A phenylalanine flanked by a proline and a valine gives one loop of the endolytic peptidoglycan transglycosylase RlpA a distinctly hydrophobic character. This protein was the target for an 80-residue helical minibinder, edited in rounds that were each judged against the baseline, the best design up to that point. Nothing was measured experimentally: all structures and binding effects described here were computational predictions.

Target sequence: MGAHKRLIRTSCLAAILIACTATTAVANELETQRGVASFYSDRFQGATTASGERFDQQALTAAHPSLPFGTKVLVTRPDTGQKVEVLINDRGPFVQGRVIDLSKRAATKLGMIRRGTAPVLLTLID

Starting binder sequence: EEEKEKKIKELREELKKAYEREKKNQDELFEKNPDNPEKVRDEAVNHPYYQEFKKLAGKYAELLGPHPSITTASIAKELQ

In silico complex, binder last:
Amino acid sequence: MGAHKRLIRTSCLAAILIACTATTAVANELETQRGVASFYSDRFQGATTASGERFDQQALTAAHPSLPFGTKVLVTRPDTGQKVEVLINDRGPFVQGRVIDLSKRAATKLGMIRRGTAPVLLTLID
Amino acid sequence: EEEKEKKIKELREELKKAYEREKKNQDELFEKNPDNPEKVRDEAVNHPYYQEFKKLAGKYAELLGPHPSITTASIAKELQ
Repeated sequence: MGAHKRLIRTSCLAAILIACTATTAVANELETQRGVASFYSDRFQGATTASGERFDQQALTAAHPSLPFGTKVLVTRPDTGQKVEVLINDRGPFVQGRVIDLSKRAATKLGMIRRGTAPVLLTLID
Repeated sequence: EEEKEKKIKELREELKKAYEREKKNQDELFEKNPDNPEKVRDEAVNHPYYQEFKKLAGKYAELLGPHPSITTASIAKELQ
């Protein structure tokens, strides 16, 4: 009579996820990371990311050394106040002091294309 | 100068091996526990294979000098 602990039944509680997601979002915004952002060169268009997806400069995605793939991150430039939300689908950057590499579209929304890099704060959204 | 190029070549080969091993480990972890992908990714990130890959990628990036992006996608493309 194995342990039918109703493990799966808790997964059916779609009703609870609505209230929990609001609370979780608030908690995740308290987790921040500081560093330097850069963005992918165009030559990497179509390259396979660590998540198995194709890299696309027109998607709002980014690389992070350790955040789970599919994590939403709010990237804020504290010097200008510009922000963009990205999904993590790759690993890296593997350079000390750099915390995120952005698609070109995300970097454009942060106004950082000409300068190449920018200081950022990363806030987890989910 | 010849010594630096030889070191880059050797490190690239080590990096390729570390990349393939870490990728295989992540794939295997996901296959074992497909219902909880967040846990799988946490295990992979903390696994010695990922830590070794990250260390080698950082050393490789330092040899390349001032850098654009050094991500898994960029390393995979460079190793092909």

## Round 1: R41V and A57T

After R41V in the binder's second helix and A57T in its third, the predicted affinity for the target was lower. Neither the starting design nor the variant could be placed reliably on RlpA, so no contacts were available to explain the decline. The starting design remained the baseline.

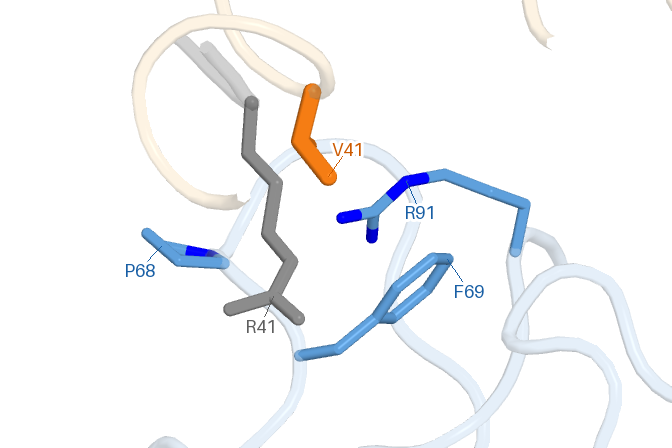
Binder edit R41V with target P68, F69 and R91, the old side chain in gray, the new one in orange and target residues in blue. These views use one predicted model apiece and draw its polar contacts as dashes; only those that persist from model to model count as bonds in the text.

## Round 2: A73L

It would seem that A73L, in the fourth helix, left predicted affinity about where it was. Leucine offered more hydrophobic surface than alanine, but with the binder's placement uncertain before and after, it had no identifiable partner. The edit was not kept.

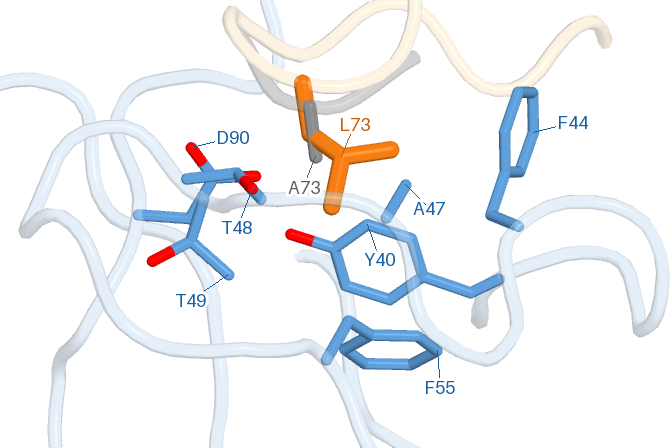
Binder edit A73L with target Y40, F44, A47, T48, T49, F55 and D90.

## Round 3: D42N and G58Y

Introduced together, D42N and G58Y were a large improvement for predicted binding. The binder now took up a well-defined position, with its new Y58, in the third helix, resting against target F94, V95 and Q96. Binder N42, in the second helix, made no lasting contact.

Replacing glycine with tyrosine could both steady a helix and supply a broad face for a hydrophobic loop. That made Y58 the likelier contributor, although the removal of a negative charge at position 42 was not tested separately. Both edits entered the baseline.

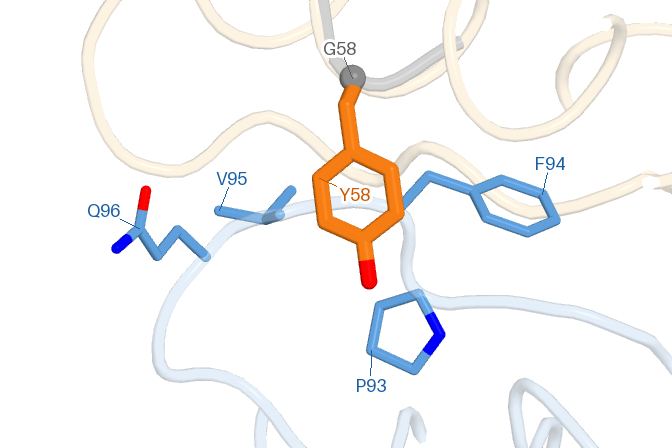
Binder edit G58Y with target P93, F94, V95 and Q96.

## Round 4: A61F

Applied to this baseline, A61F was predicted to be strongly detrimental to binding. The alanine, about a helical turn beyond binder Y58, had only grazed target F94 and V95; with phenylalanine, the model could no longer settle on a complex. The neighbors were hydrophobic, but the gap was probably too small for a ring. A61 stayed.

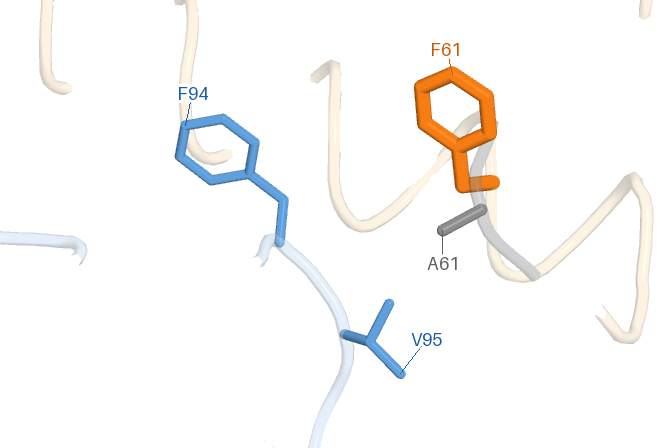
Binder edit A61F with target F94 and V95.

## Round 5: A57F

The model's verdict on A57F was severely impaired binding. Binder A57 had lain against target F94 on the same helical face, and enlarging it left no dependable binding arrangement. Its methyl group presumably let the helix approach the target's ring more closely than a bulky side chain could. The baseline was unchanged.

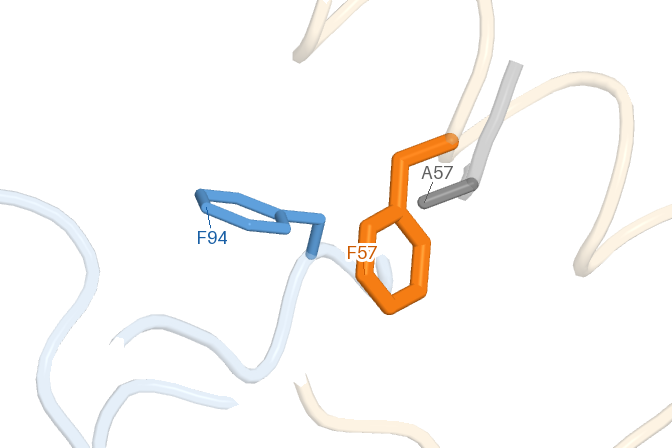
Binder edit A57F with target F94.

## Round 6: A73L on the current baseline

In the new A73L variant, the modelled interaction with the target was strengthened. Alanine had touched target T49 and formed a backbone hydrogen bond to target D90. Leucine preserved both and also reached target F44, A47, T48 and F55, while binder K77 lost its contact with target A47.

The branched side chain appeared to fill a partly aromatic hollow that alanine had left largely empty. The same edit had made little difference in round 2, suggesting that it paid only once the binder had a settled position. L73 was carried forward.

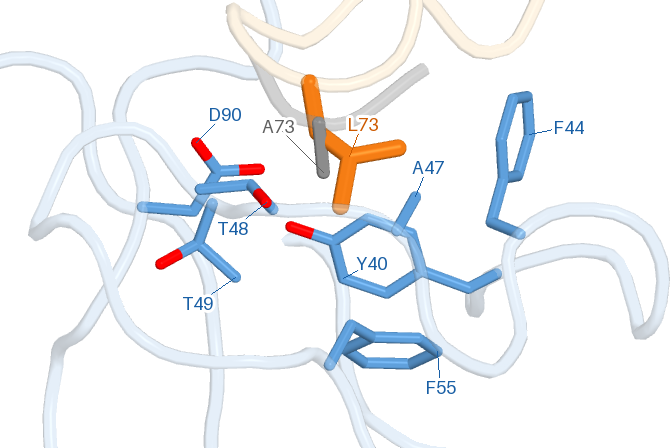
Binder edit A73L with target Y40, F44, A47, T48, T49, F55 and D90.

## Round 7: A57L, Y58E, L73Y and K77R

After A57L, Y58E, L73Y and K77R, the predicted affinity was far lower, and the binder's position became uncertain. All four original residues had touched the target: positions 57 and 58 at its F94 loop, and positions 73 and 77 around its F44. Crowding at 57 or 73, or a charge in place of the ring at 58, could each have been responsible. None of the edits was kept.

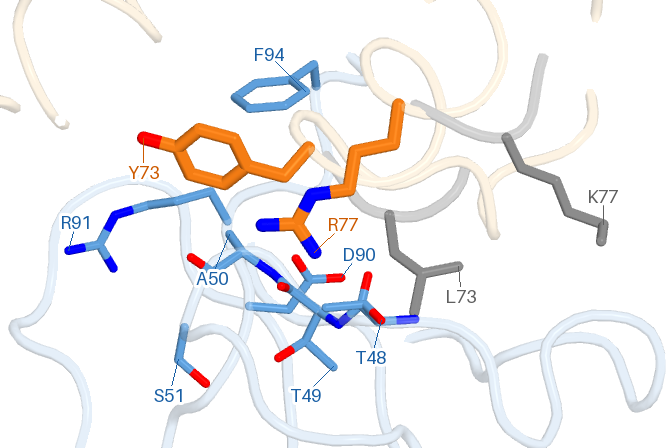
Binder edits L73Y and K77R, laid onto the earlier design's pose, with target T48, T49, A50, S51, D90, R91 and F94.

## Round 8: S69Q

It would seem that S69Q, in the loop before the binder's fourth helix, left predicted affinity higher. Serine had hydrogen-bonded to target D101; glutamine gave up that bond and lay against target F44. A longer side chain covering an aromatic surface may have been worth more than a polar contact for which water could compete. Q69 joined the baseline.

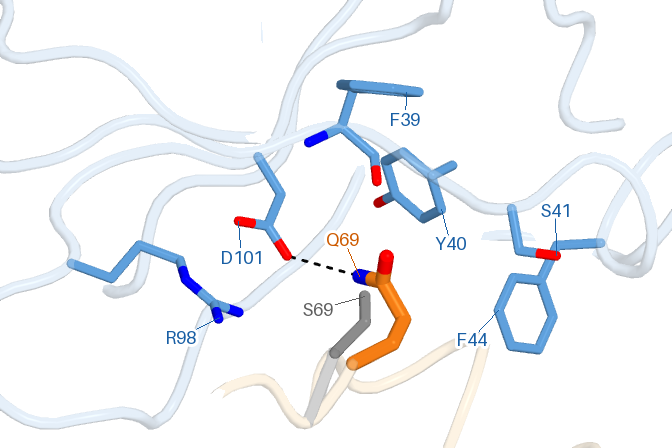
Binder edit S69Q with target F39, Y40, S41, F44, R98 and D101.

## Round 9: R41Y

Introduced into this binder, R41Y was a roughly neutral change for predicted binding. Arginine had leaned on target S51 and F69. Tyrosine kept the F69 contact and hydrogen-bonded to the backbone of S51, but binder N42 lost a hydrogen bond to the backbone of target F69. Gain and loss may have cancelled, and R41 was retained.

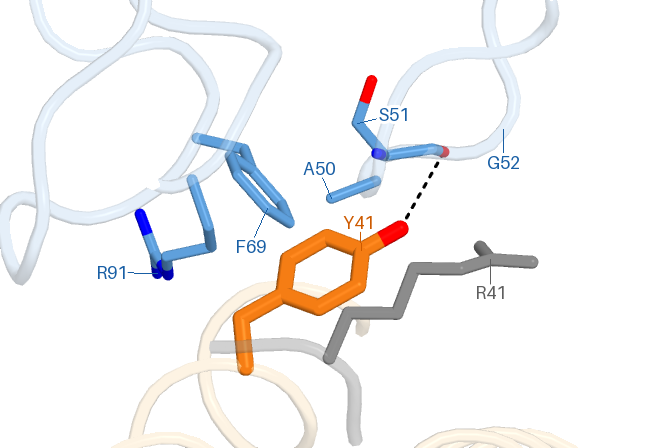
Binder edit R41Y with target A50, S51, G52, F69 and R91.

## Round 10: I70Y

Applied to the binder's loop, I70Y was predicted to be highly detrimental to binding. Isoleucine had touched target F94, and the two residues had shared a hydrogen bond between their backbones. Tyrosine maintained both interactions and added contact with target V95, so the contacts did not explain the decline. Strain from fitting a larger, more polar side chain was one possibility. I70 stayed.

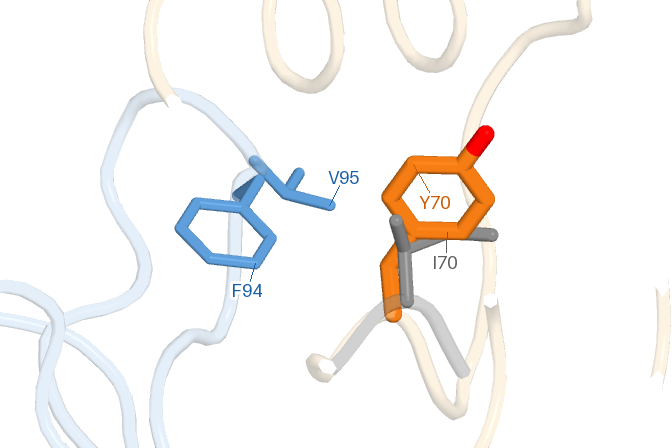
Binder edit I70Y with target F94 and V95.

## Round 11: A57V and T72S

For A57V with T72S, the model indicated greatly impaired binding and gave no trustworthy placement. Binder T72, in the fourth helix, had touched target A50 and R91 and formed a backbone-to-backbone hydrogen bond with R91. Serine removed a methyl group there, while valine added bulk where binder A57 met target F94. Either could have spoiled the fit, and both were discarded.

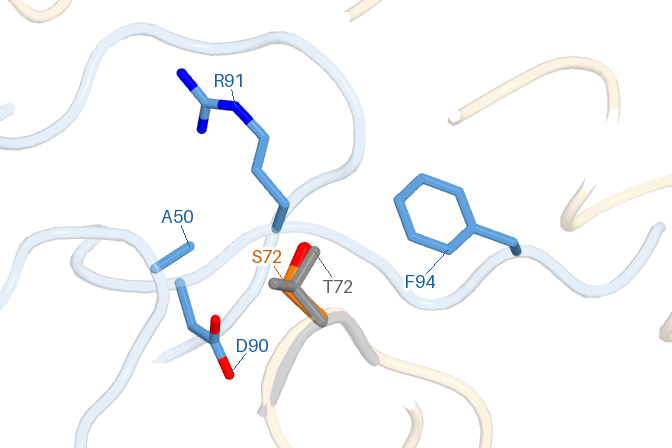
Binder edit T72S with target A50, D90, R91 and F94.

## Round 12: K54A, P66G and T72V

In the variant carrying K54A, P66G and T72V, the computed interaction was strengthened. Binder V72 kept threonine's contacts and backbone bond and also reached target F94, which binder I75 ceased to touch. Binder position 54 met F94 both as lysine and as alanine, and loop position 66 made no steady contact in either form.

Exchanging a hydroxyl for a methyl at position 72 plausibly suited the nearby ring, but the share of each edit was unknown. All three were carried forward.

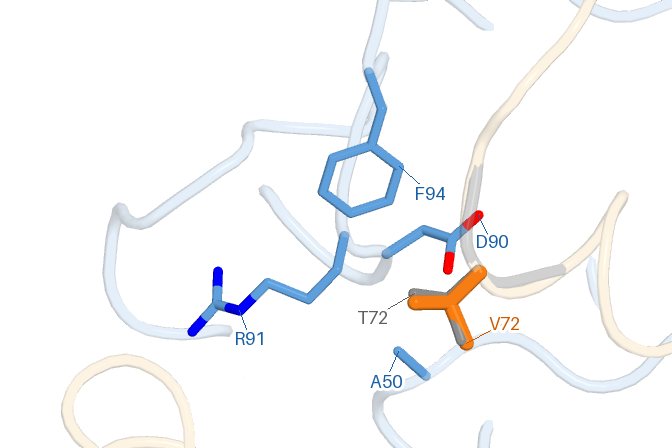
Binder edit T72V with target A50, D90, R91 and F94.

## Round 13: P37A, V40I, P68G and E78D

After P37A, V40I, P68G and E78D, the predicted affinity was higher. Binder D78, in the fourth helix, formed a salt bridge with target R43, where the longer glutamate had found no steady partner. Binder G68 retained proline's backbone hydrogen bond to target R98, and the adjacent Q69 gained one to the backbone of target F39. Positions 37 and 40, in the binder's second helix, stayed out of the interface.

The charge pair and a more pliable loop were both credible explanations. All four edits entered the baseline.

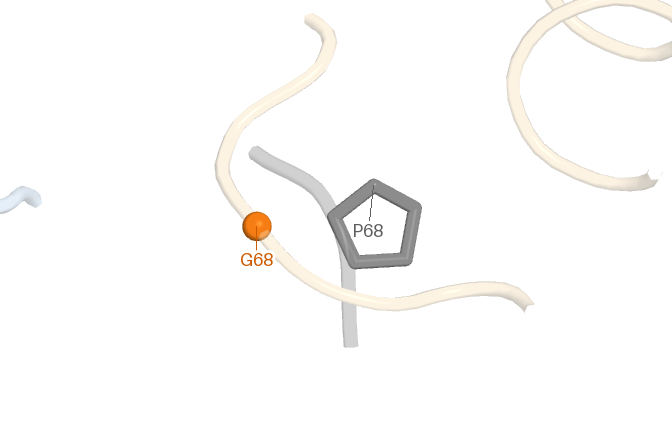
Binder edit P68G, with the old binder laid onto the new pose and no target residue close enough to be drawn.

## Round 14: R41K, E62K and Q69H

It would seem that R41K, E62K and Q69H left predicted affinity much lower, with the complex no longer well defined. By now binder R41 hydrogen-bonded to the backbone of target S51, and binder Q69 touched target Y40 and F44 besides bonding to F39. Lysine and histidine may have lacked the geometry to reproduce those bonds, while the charge reversal at binder position 62 involved no established contact. The set was dropped.

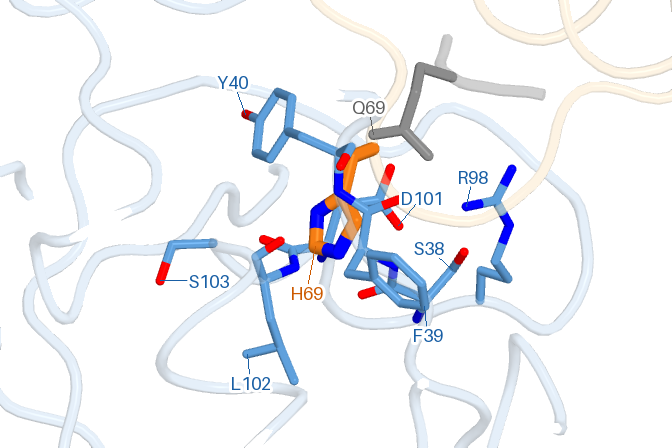
Binder edit Q69H, laid onto the earlier design's pose, with target S38, F39, Y40, R98, D101, L102 and S103.

## Round 15: N36E and Y60L

Introduced together, N36E and Y60L were a major setback for predicted binding. Neither position, one in a loop and one in the third helix, had steady contact with the target before or after. Yet the binder shifted, and its R41 no longer lay against target S51. The effect was presumably indirect, perhaps through the binder's own packing. The baseline stood.

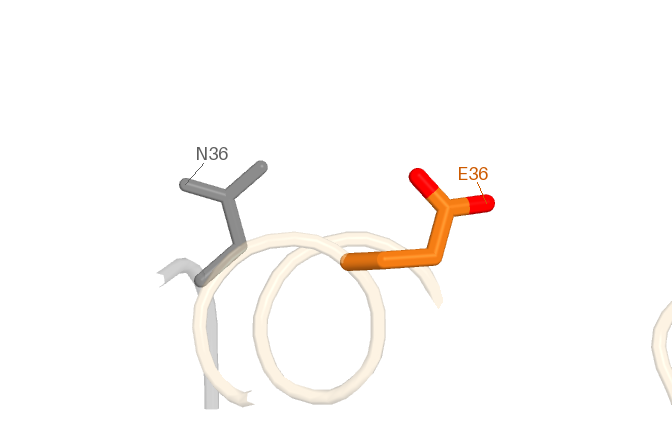
Binder edit N36E, with the old binder laid onto the new pose and no target residue close enough to be drawn.

## Round 16: K55Y, Y58F, G68W and D78W

Applied as a set, K55Y, Y58F, G68W and D78W were predicted to be very detrimental, leaving the binding mode unresolved. Tryptophan at position 78 could not form the salt bridge with target R43, and at 68 it put great bulk into the loop beside target R98. Binder Y58, next to target F94 and V95, lost only its hydroxyl, and binder K55 had had no steady contact. The causes could not be separated, and nothing was kept.

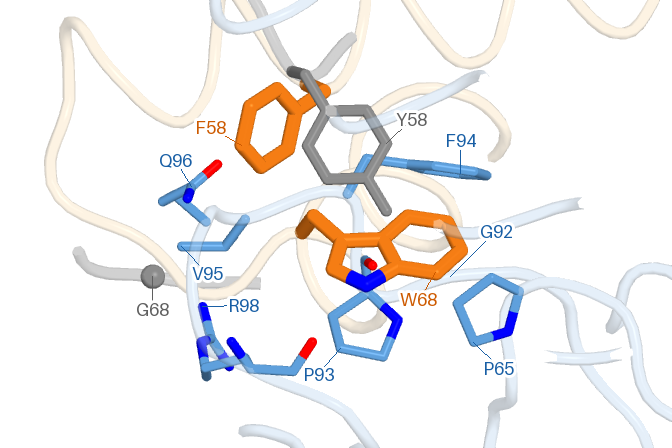
Binder edits Y58F and G68W, laid onto the earlier design's pose, with target P65, G92, P93, F94, V95, Q96 and R98.

## Round 17: K55I, H67M and I70N

Modelling of K55I, H67M and I70N pointed to sharply impaired binding, without a reliable docking position. Binder K55 had had no regular partner and H67 had only brushed target R98, whereas I70 had covered target F94 and V95. A polar asparagine against that nonpolar surface was the chief suspect, though it was not tested alone. The baseline was retained.

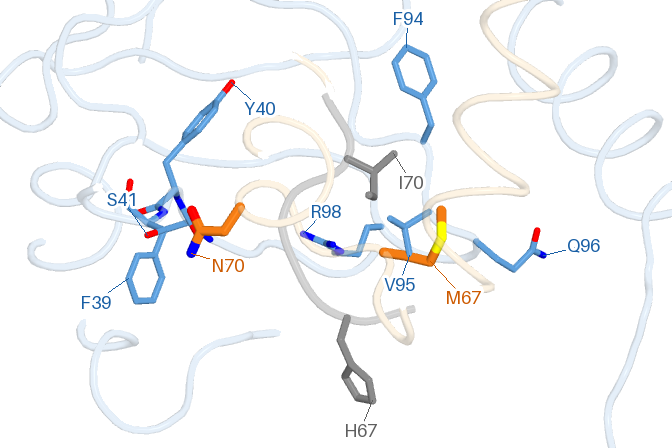
Binder edits I70N and H67M, laid onto the earlier design's pose, with target F39, Y40, S41, F94, V95, Q96 and R98.

## Round 18: F53L, T71V and L73M

In the F53L, T71V and L73M variant, the predicted interaction was greatly weakened and the placement became doubtful. Binder T71 had nestled against target Y40, A63 and D101 and hydrogen-bonded to target D90; valine matched its shape but lacked its hydroxyl. The other edits removed a ring beside target F94 and reshaped the side chain in the hollow by target F44. Any of these conservative changes might have mattered, and all were set aside.

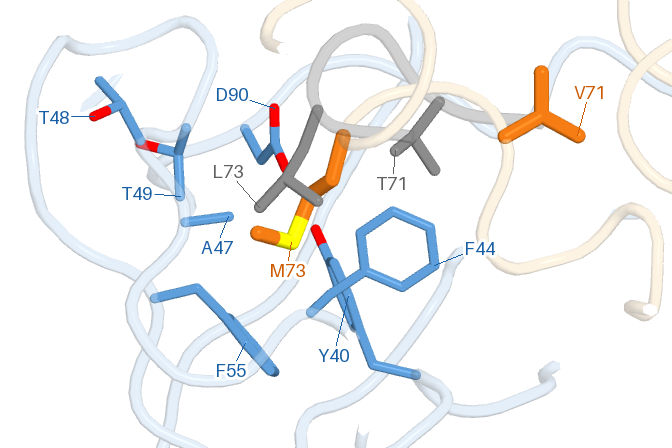
Binder edits L73M and T71V with target Y40, F44, A47, T48, T49, F55 and D90.

## Round 19: K59D

After K59D, the predicted affinity was essentially the same. Neither lysine nor aspartate at this third-helix position engaged the target consistently, which probably explained why a charge reversal was tolerated. The edit was not adopted.

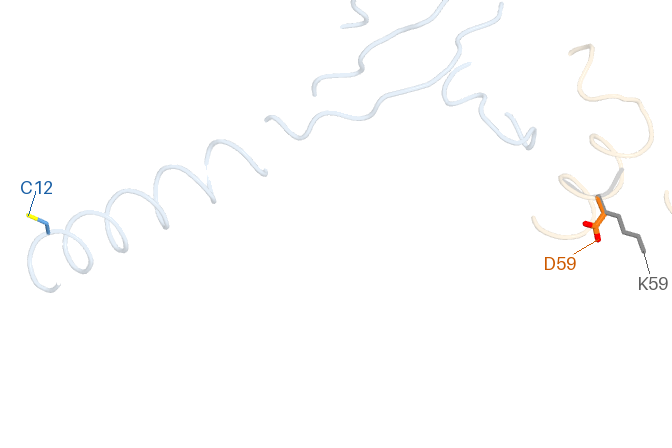
Binder edit K59D with target C12.

## The resulting design

The best design was the baseline set in round 13, with a well-defined modelled interface and far better predicted binding than the start. It carried P37A, V40I, D42N, K54A, G58Y, P66G, P68G, S69Q, T72V, A73L and E78D.

Final binder sequence: EEEKEKKIKELREELKKAYEREKKNQDELFEKNPDNAEKIRNEAVNHPYYQEFAKLAYKYAELLGGHGQITVLSIAKDLQ

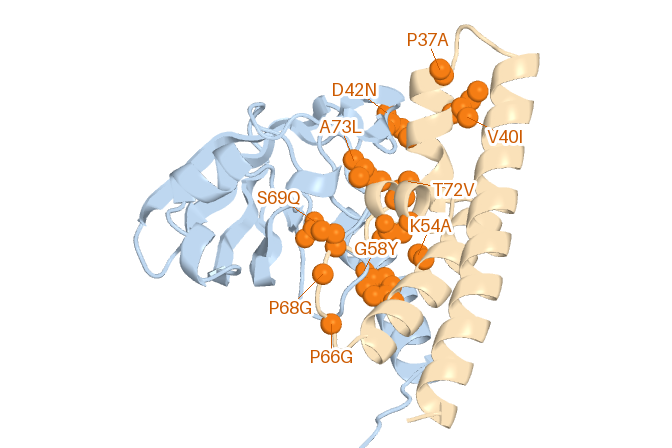
The whole final complex, with the target in pale blue, the binder in pale orange and side chains that differ from the start as orange spheres.

## What the target asked of a binder

The predictions favored a close, largely nonpolar enclosure of target F94 and V95. The binder's third helix supplied aromatic residues at 50, 53 and 58 and alanines at 54, 57 and 61, while I70 and V72 added compact aliphatic side chains. A second patch, around target Y40, F44 and F55, favored leucine at binder position 73 and glutamine at 69.

Between these patches, the backbone of binder residues 68, 70, 72 and 73 hydrogen-bonded to target R98, F94, R91 and D90, respectively, and binder T71 also bonded to D90. At the edges, the favored design paired its D78 with target R43 and used R41 and N42 to reach the backbones of target S51 and F69. Tyrosine served about as well as arginine at 41.

The clearest changes to avoid were phenylalanine at binder position 57 or 61 and tyrosine at 70, each predicted to be very harmful on its own. Combined edits also counselled caution with similar-looking replacements at positions 71 to 73, and with changes at 36 and 60, outside the interface. In these models, added bulk helped where the target appeared to leave room for it, and the small residues facing its F94 loop were best left small.